# Computed binder changes against a bacterial peptidylprolyl isomerase

The target is a peptidylprolyl isomerase from Oceanospirillaceae, possibly a single domain of the full protein. Enzymes of this family speed the cis–trans isomerization of peptide bonds that precede proline.

Target sequence: MSTIALHHILLKSPLLADDVMKELSLGADFGEMAAEYSACPSAKHQGFAGYHHSDQLPANLLEALYSHEQDSPYCGPVKTGFGFHIIKVVDKPERPMLVDE

The site combines greasy and polar surface. L6, H8, L10, A49, G50, Y51, H52 and H85 lie in strands, and P41, S42, K44, N60 and L61 in helices. Loops supply K12, A39, C40, H45, F48, Q56, L57, P58, V78, T80, G81 and F82. Apart from the two lysines, little of this surface carries a fixed charge.

The binder is an 88-residue minibinder whose contacts come from helices 1 and 3.

Starting design: SEYYIRRFFRIIDEEYEEFRRRLGPLSLENVEELEEELLEKVEEMEEEERAAGLMSSSERRSFFSWMRFLVRVFINVVRREVEEELQQ

A model of the two together, with the target as the first chain:
Amino acid sequence: MSTIALHHILLKSPLLADDVMKELSLGADFGEMAAEYSACPSAKHQGFAGYHHSDQLPANLLEALYSHEQDSPYCGPVKTGFGFHIIKVVDKPERPMLVDE
Amino acid sequence: SEYYIRRFFRIIDEEYEEFRRRLGPLSLENVEELEEELLEKVEEMEEEERAAGLMSSSERRSFFSWMRFLVRVFINVVRREVEEELQQ
Repeated sequence: MSTIALHHILLKSPLLADDVMKELSLGADFGEMAAEYSACPSAKHQGFAGYHHSDQLPANLLEALYSHEQDSPYCGPVKTGFGFHIIKVVDKPERPMLVDE
Repeated sequence: SEYYIRRFFRIIDEEYEEFRRRLGPLSLENVEELEEELLEKVEEMEEEERAAGLMSSSERRSFFSWMRFLVRVFINVVRREVEEELQQ
């Protein structure tokens, strides 16, 4: 079990999700995008979603986090019944660094 | 699933307003009690959907795991607000 600090944006339409992803790719501040567009309560704190135990996270969120490139700050969008989720890990995940190929 | 989404956000809004209308100092224990109550309401919704059988098992599990995630995010927001108020 590990603890992960997240920022989160929830967008209710695919068009808005496309627009926000485009702005992020152009260098927009994640927190400003969250404050302006996110339907999640964390919008009040620029997307900061708190600390979560990894075993309490949705399985497809965990898979997205684990498959996400380590040098990219953004994970997603992940589509769910609630809409489109964009996740930012506050710092790099706390996992042992082993020699990779 | 629109029904449960609208119900979920209505519950969040109502619980937040009720939480804020409480008189007297709030504590971190009050935030933990709110979290427990909200998670119980999510469990109730999941059991209602299971009885109705409109989602597959995997769809239900995924949908309600995200609902629980959103509860925990909401509780983090509330906890941070209470902590800031206690430091004033």

Treat every binding effect below as a prediction: the structures and the outcomes alike are computed, not measured. Each design is compared with the working design, meaning the best one so far.

## 1. F69→I

This design changes F69, in helix 3 of the binder, to isoleucine. Its predicted binding falls far short of the working design's, which stays in place. F69 packs against target residues L6, H8, H52, L57, P58 and L61; I69 keeps only L6, H52 and P58. Nearby, binder W66 loses N60 and F74 loses P41. The likely reason is that isoleucine, smaller and not aromatic, fills less of this greasy pocket.

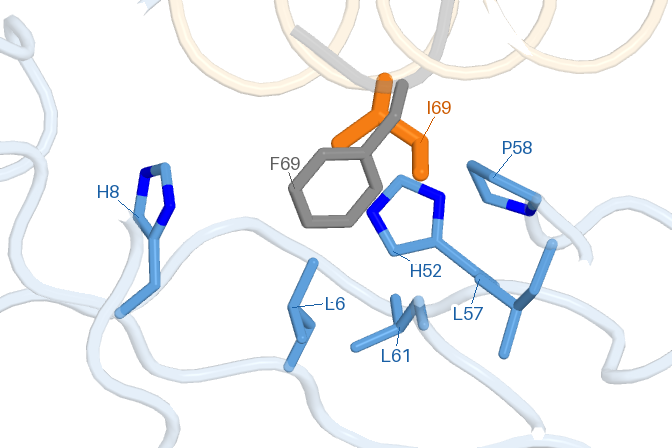
Close-up of F69→I, with the old side chain gray, the new one orange and target residues L6, H8, H52, L57, P58 and L61 blue. Only one of the repeated predictions is pictured each time, with dashes for its possible hydrogen bonds; only those that persist from model to model count as bonds in the text.

## 2. R80→K

R80→K, near the end of helix 3 in the binder, probably leaves binding to the target as it is, and the working design is kept. R80 packs on the target's H45; K80 does the same and adds F48. Binder E81 also gains a salt bridge with target K44. Both side chains are long and positively charged, which may be why the exchange costs so little.

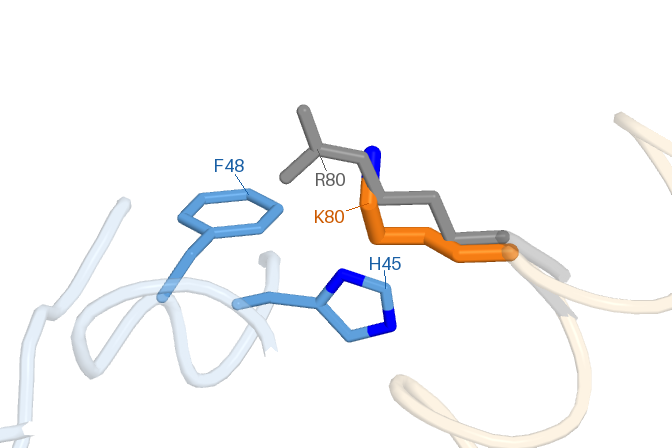
Close-up of R80→K beside target residues H45 and F48.

## 3. R72→N and F74→W

Two changes in helix 3 of the binder, R72→N and F74→W, act on the target together: probable impairment, so neither is carried forward. R72 packs on target Q56, whereas N72 loses that contact and only grazes H52. W74 still packs on P41, as F74 does, while binder F63 loses G81. Asparagine's shorter reach may contribute, but the pair cannot be separated here.

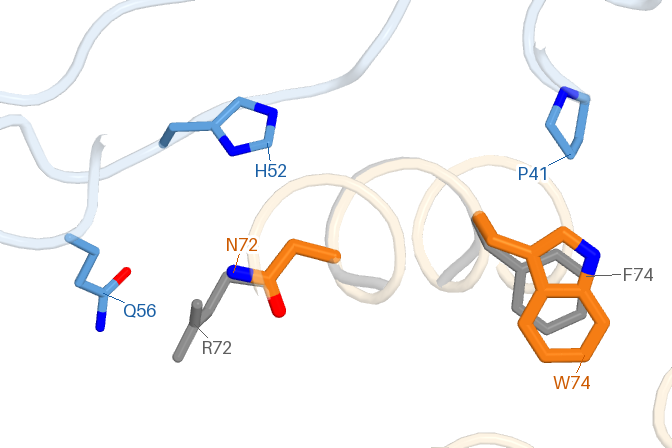
Close-up of R72→N and F74→W with target residues P41, H52 and Q56.

## 4. I5→V and F8→G

This design trims helix 1 of the binder at two places, I5→V and F8→G. Its predicted binding roughly matches that of the working design, which remains unchanged. I5 packs on target G81 and F82, and V5 keeps F82. F8 also packs on F82, but G8, with no side chain, makes no lasting contact. Binder E81 gains a salt bridge with K44. Other binder residues still cover F82, which may soften the loss.

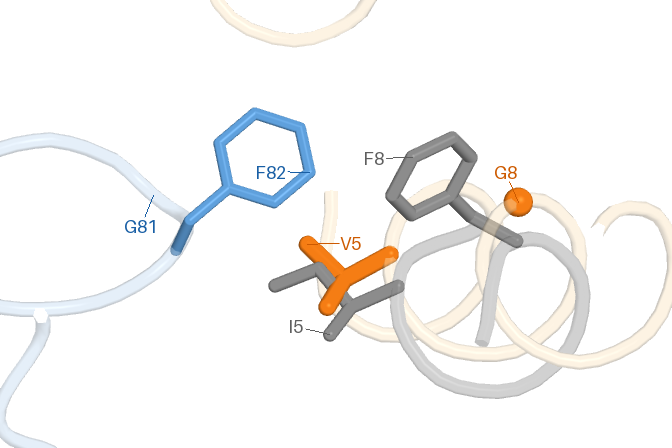
Close-up of I5→V and F8→G near target residues G81 and F82.

## 5. W66→R and L70→I

W66→R and L70→I, both in helix 3 of the binder, are predicted to weaken binding to the target severely, and the working design stands. W66 packs on P58, N60, L61, V78, T80, F82 and H85 and hydrogen-bonds to N60; L70 packs on F82. With both changes, the model no longer places the binder reliably on the site. Putting a charged arginine among mostly greasy neighbors is a plausible cause, though L70→I is not tested apart from it.

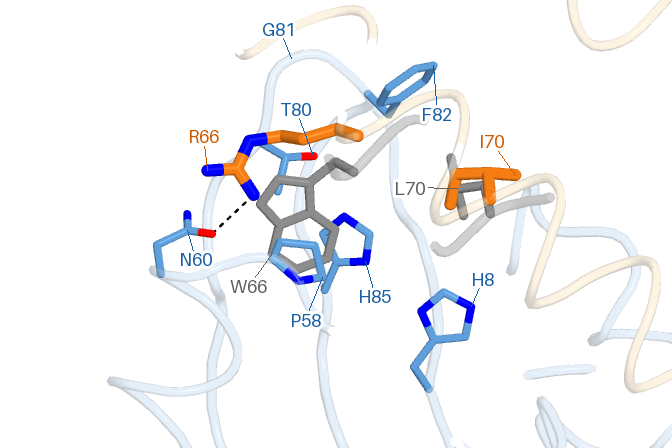
Close-up of W66→R and L70→I with target residues H8, P58, N60, T80, G81, F82 and H85.

## 6. V71→T

V71→T in helix 3 of the binder, as it bears on the target: probable improvement. The change is carried forward, and T71 joins the working design. Neither V71 nor T71 holds a steady contact with the target. Elsewhere, binder F8 loses F82 and V77 loses S42, so the contacts do not explain the gain. Threonine is close to valine in size but more polar; any benefit would have to be indirect.

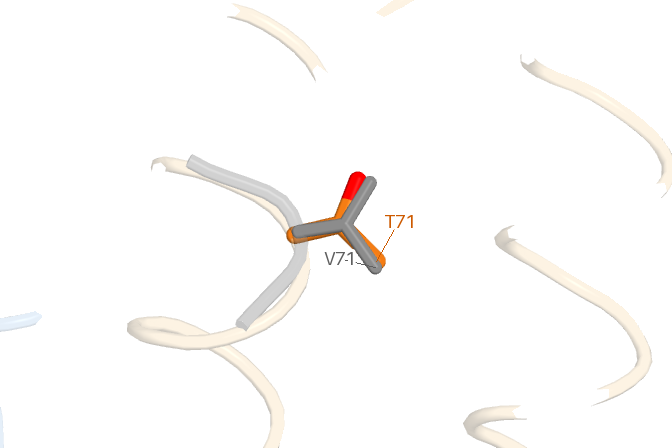
Close-up of V71→T, where no target residue is close enough to be drawn.

## 7. F69→A and N76→G

This design cuts back two helix 3 residues of the binder, F69→A and N76→G. Its predicted binding drops far below the working design's, and both changes are left behind. F69 packs on target L6, H8, H52, L57, P58 and L61, and N76 on A49 and G50. After the changes, the binder has no dependable placement on the site. Losing the large aromatic ring probably matters, but N76→G may add to the damage.

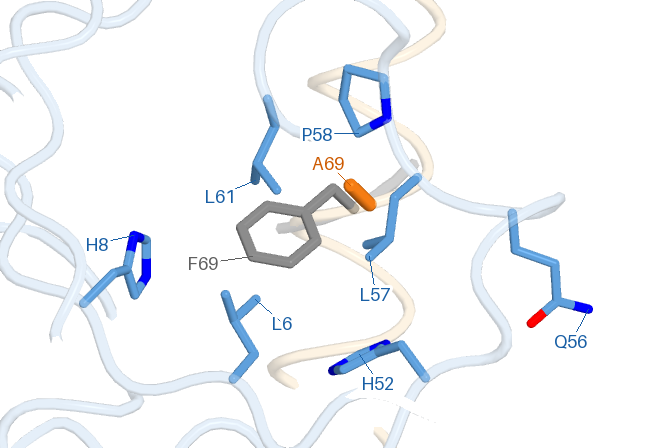
Close-up of F69→A with target residues L6, H8, H52, Q56, L57, P58 and L61.

## 8. V77→I

V77→I, in helix 3 of the binder, is expected to weaken binding to the target, so V77 stays. V77 packs on target P41 and H45; I77 keeps both and adds S42. Binder N76 also gains a hydrogen bond to the backbone of Y51. Against that, binder Y16 loses K44, and V73 loses C40 and S42. The extra bulk may fit poorly here, disturbing neighbors more than it helps locally.

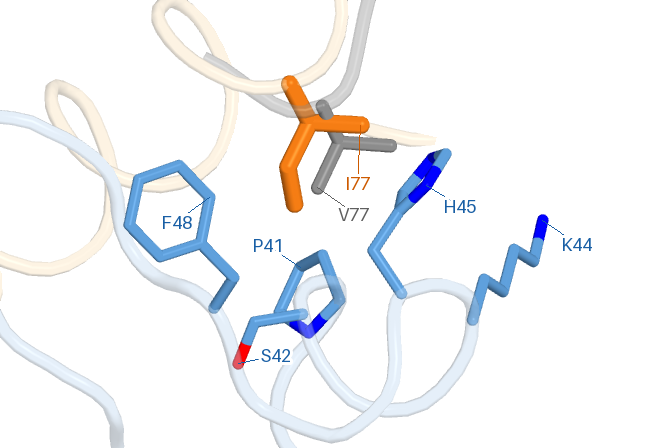
Close-up of V77→I with target residues P41, S42, K44, H45 and F48.

## 9. F63→V and W66→I

F63→V and W66→I shrink two aromatic residues in helix 3 of the binder. Effect on the target: probable wash, with the working design retained. V63 keeps F82 but loses G81. I66 keeps P58, T80 and F82, giving up N60, L61, V78 and H85 along with W66's hydrogen bond to N60. Binder I5 gains G81, while R72 loses Q56 and N76 loses G50. The surviving greasy contacts may be enough, though this many losses would suggest a larger penalty.

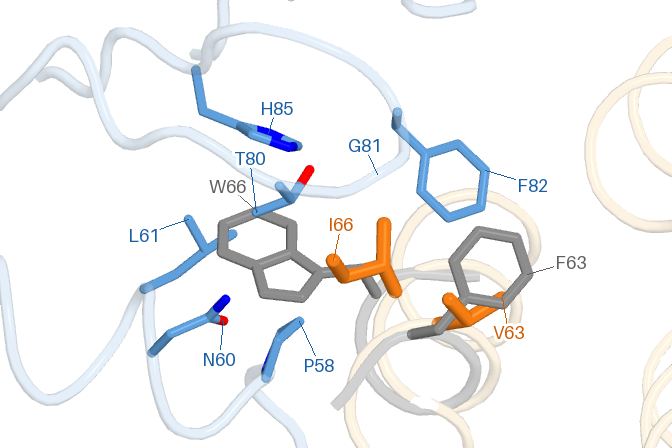
Close-up of F63→V and W66→I with target residues P58, N60, L61, T80, G81, F82 and H85.

## 10. W66→F and R80→Y

This design carries W66→F and R80→Y in helix 3 of the binder. Its predicted binding trails the working design's by a wide margin, so neither change is kept. F66 retains P58, N60, L61, T80, F82 and H85, losing V78 and the hydrogen bond to N60. R80 packs on target F48, but Y80 makes no steady contact. Binder S65 loses P58, R72 loses Q56 and V77 loses P41. Since F66 keeps most of its contacts, the loss of the positive charge at 80 may weigh in, but the two effects are not isolated.

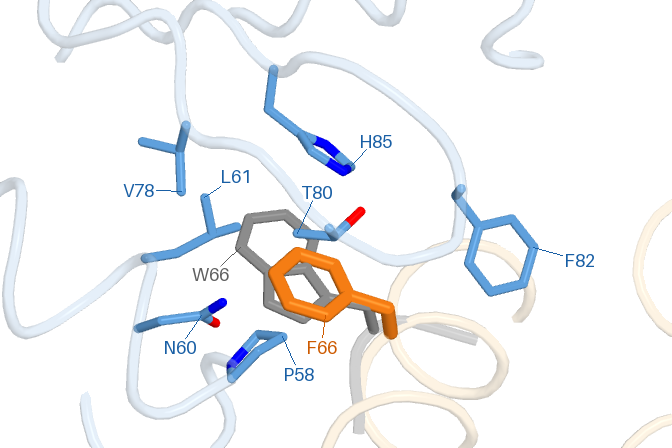
Close-up of W66→F with target residues P58, N60, L61, V78, T80, F82 and H85.

## 11. I12→W

I12→W, in helix 1 of the binder, probably weakens binding to the target, and I12 is retained. I12 only brushes P41, while W12 packs on it. Binder I5 gains G81, F8 gains F82 and F9 gains K12. In exchange, Y16 loses K44, F63 loses G81 and V73 loses S42. More contact does not bring better predicted binding here; the bulky tryptophan may displace its neighbors.

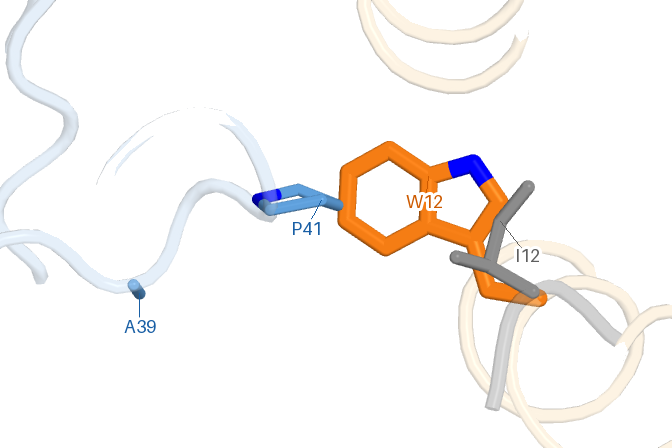
Close-up of I12→W with target residues A39 and P41.

## 12. I5→V and V73→I

I5→V in helix 1 and V73→I in helix 3 of the binder, together on the target: probable improvement. Both are carried forward, so the working design now holds V5, T71 and I73. V5 keeps the contact with F82 that I5 makes. V73 packs on C40, S42 and A49, and I73 keeps all three while adding H8. Binder F9 also gains L10. The larger greasy side chain at 73 plausibly fills space better, though the pair is tested only as a unit.

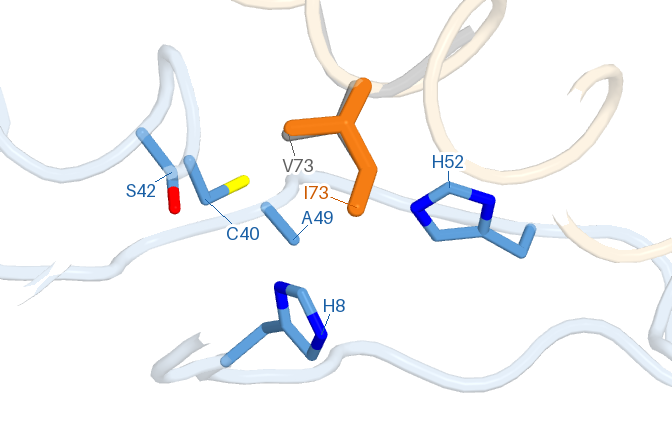
Close-up of V73→I with target residues H8, C40, S42, A49 and H52.

## 13. E85→A

This design replaces E85, near the tail of helix 3 in the binder, with alanine. Its predicted binding is about level with the working design's, which does not change. Neither E85 nor A85 holds a steady contact with the target. Removing a negative charge this far from the interface seems to matter little.

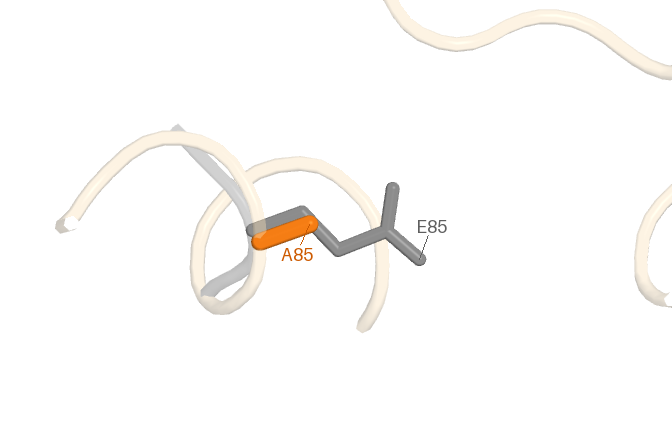
Close-up of E85→A, with no target residue near enough to be drawn.

## 14. I12→L and E35→K

I12→L in helix 1 and E35→K in helix 2 of the binder are predicted to leave binding to the target much as it is, and neither is adopted. L12 grazes P41 just as I12 does, and residue 35 is clear of the target with either side chain. Binder F8 gains F82, but N76 loses G50, and E81 loses its packing and hydrogen bond with H45. Leucine's similarity to isoleucine in size and greasiness fits the small effect.

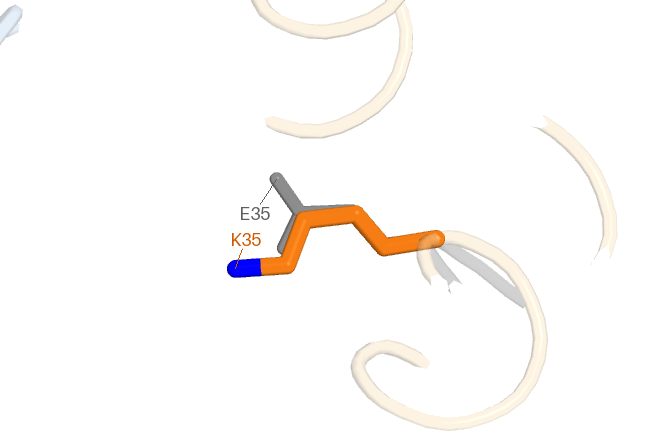
Close-up of E35→K, where no target residue is close enough to be drawn.

## 15. E83→A

E83→A in helix 3 of the binder, judged on the target: probable wash. The working design is unchanged. Neither glutamate nor alanine makes a steady contact at this position, so losing the charge has no evident local consequence.

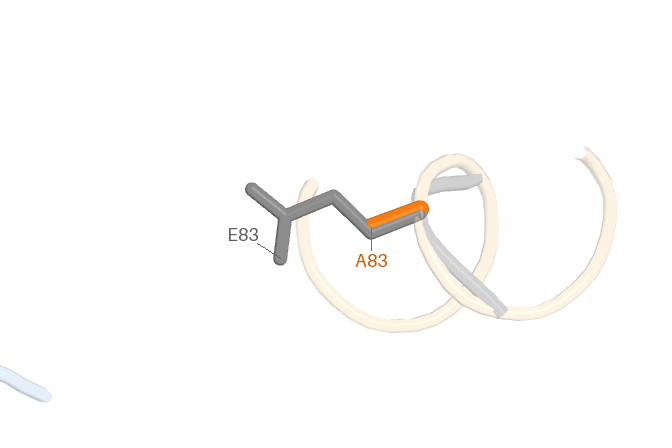
Close-up of E83→A, with no target residue close enough to be drawn.

## 16. A51→R

This design puts a long, positively charged arginine in place of A51 in helix 2 of the binder. Its predicted binding resembles that of the working design, which is kept. Neither side chain holds a steady contact with the target. Even a large change in size and charge appears tolerable at a position that does not touch the site.

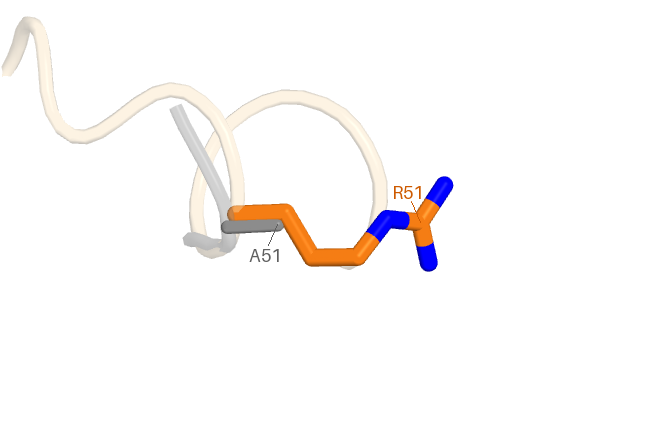
Close-up of A51→R, where no target residue is near enough to be drawn.

## 17. R72→Y and V77→M

R72→Y and V77→M, both in helix 3 of the binder, are expected to weaken binding to the target, and the working design stays. R72 packs on Q56, but Y72 only skims H52. M77 keeps P41 and H45 and loses S42. Binder N76 gains a hydrogen bond to the backbone of Y51, while Y16 loses K44, F69 loses H8 and I73 loses S42. Methionine's longer side chain may suit position 77 less well than valine, but R72→Y could share the blame.

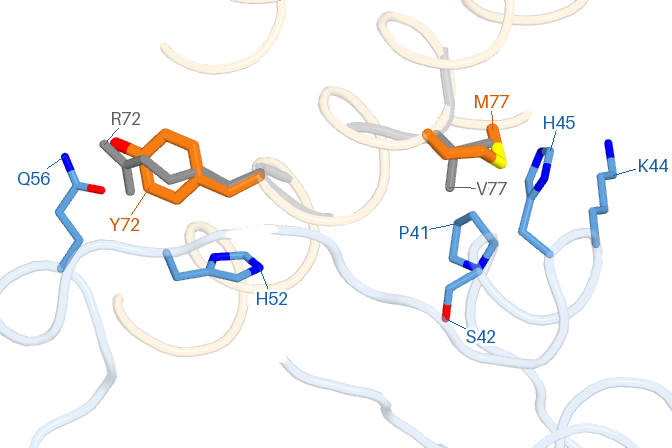
Close-up of R72→Y and V77→M with target residues P41, S42, K44, H45, H52 and Q56.

## 18. S65→W and I73→S

S65→W and I73→S, in helix 3 of the binder, combine on the target: probable severe impairment, so both are dropped. S65 packs on P58, and W65 adds Q56 and L57. I73 packs on H8, C40, S42 and A49, whereas S73 keeps only A49. Binder F69 loses P58 and L61, and R72 loses Q56. Small, polar serine is probably a poor substitute for isoleucine here, though the bulky W65 may also do harm.

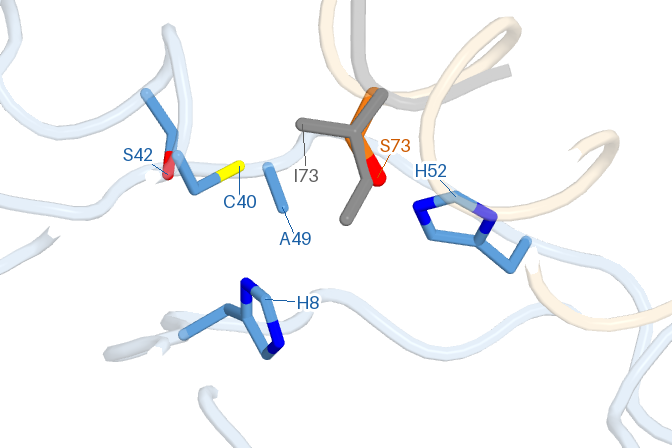
Close-up of I73→S with target residues H8, C40, S42, A49 and H52.

## 19. Y16→F and F69→Y

This design exchanges two aromatic residues of the binder, Y16→F in helix 1 and F69→Y in helix 3. Its predicted binding trails the working design's, and neither change is carried forward. F16 still packs on K44, and Y69 still reaches L6, H8, H52, L57, P58 and L61. Binder F9 loses L10, and E81 loses its packing on H45. Tyrosine's added polarity may be unwelcome in the greasy pocket, but the contacts do not settle which change matters.

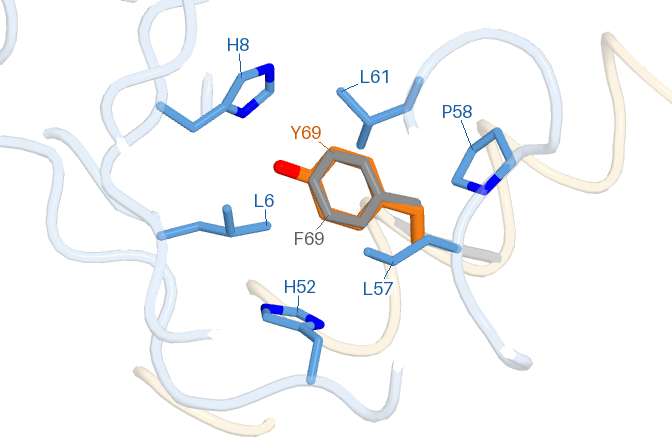
Close-up of F69→Y with target residues L6, H8, H52, L57, P58 and L61.

## Final design

The best design overall carries I5→V, V71→T and V73→I, and its predicted binding is far better than that of the starting design.

Final design: SEYYVRRFFRIIDEEYEEFRRRLGPLSLENVEELEEELLEKVEEMEEEERAAGLMSSSERRSFFSWMRFLTRIFINVVRREVEEELQQ

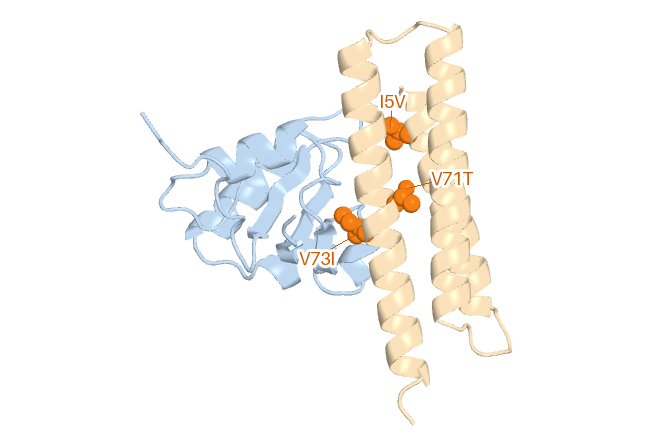
The whole final complex, with the target pale blue, the binder pale orange and the side chains that differ from the start shown as orange spheres.

## What this target wants from a binder

The predictions favor a binder whose third helix carries most of the interface. Phenylalanine at 69 is the clearest requirement. Isoleucine alone costs a great deal, and alanine and tyrosine both appear in weaker designs, though each arrives with a second change. The pocket formed by L6, H8, H52, L57, P58 and L61 seems to want a large, greasy aromatic ring.

Position 73 favors a greasy side chain that fills space against H8, C40, S42 and A49. Isoleucine appears in an improved pair and serine in a much weaker one. Position 77 favors valine: isoleucine alone is worse, and methionine is worse alongside R72→Y.

Position 66 is less settled. Tryptophan makes the broadest contacts, yet isoleucine is tolerated together with F63→V. Arginine and phenylalanine both occur in much weaker pairs, so a charge among these greasy neighbors looks risky, while the result with phenylalanine remains unexplained. At 80, arginine and lysine look interchangeable, and tyrosine is doubtful. At 72, both replacements for arginine come in weaker pairs, so keeping it is the cautious choice.

Helix 1 needs grease against F82, but valine suffices at 5. At 12, leucine passes in a neutral pair, while tryptophan is worse despite its added contact. Positions 51, 83 and 85 tolerate the changes tried, and 35 does so within a pair. Threonine at 71 helps without touching the target, for reasons the contacts do not show.

Above all, the predictions favor fit over contact count, and they advise against shrinking F69, placing polar or charged groups in greasy pockets, or adding bulk where neighbors are already well placed.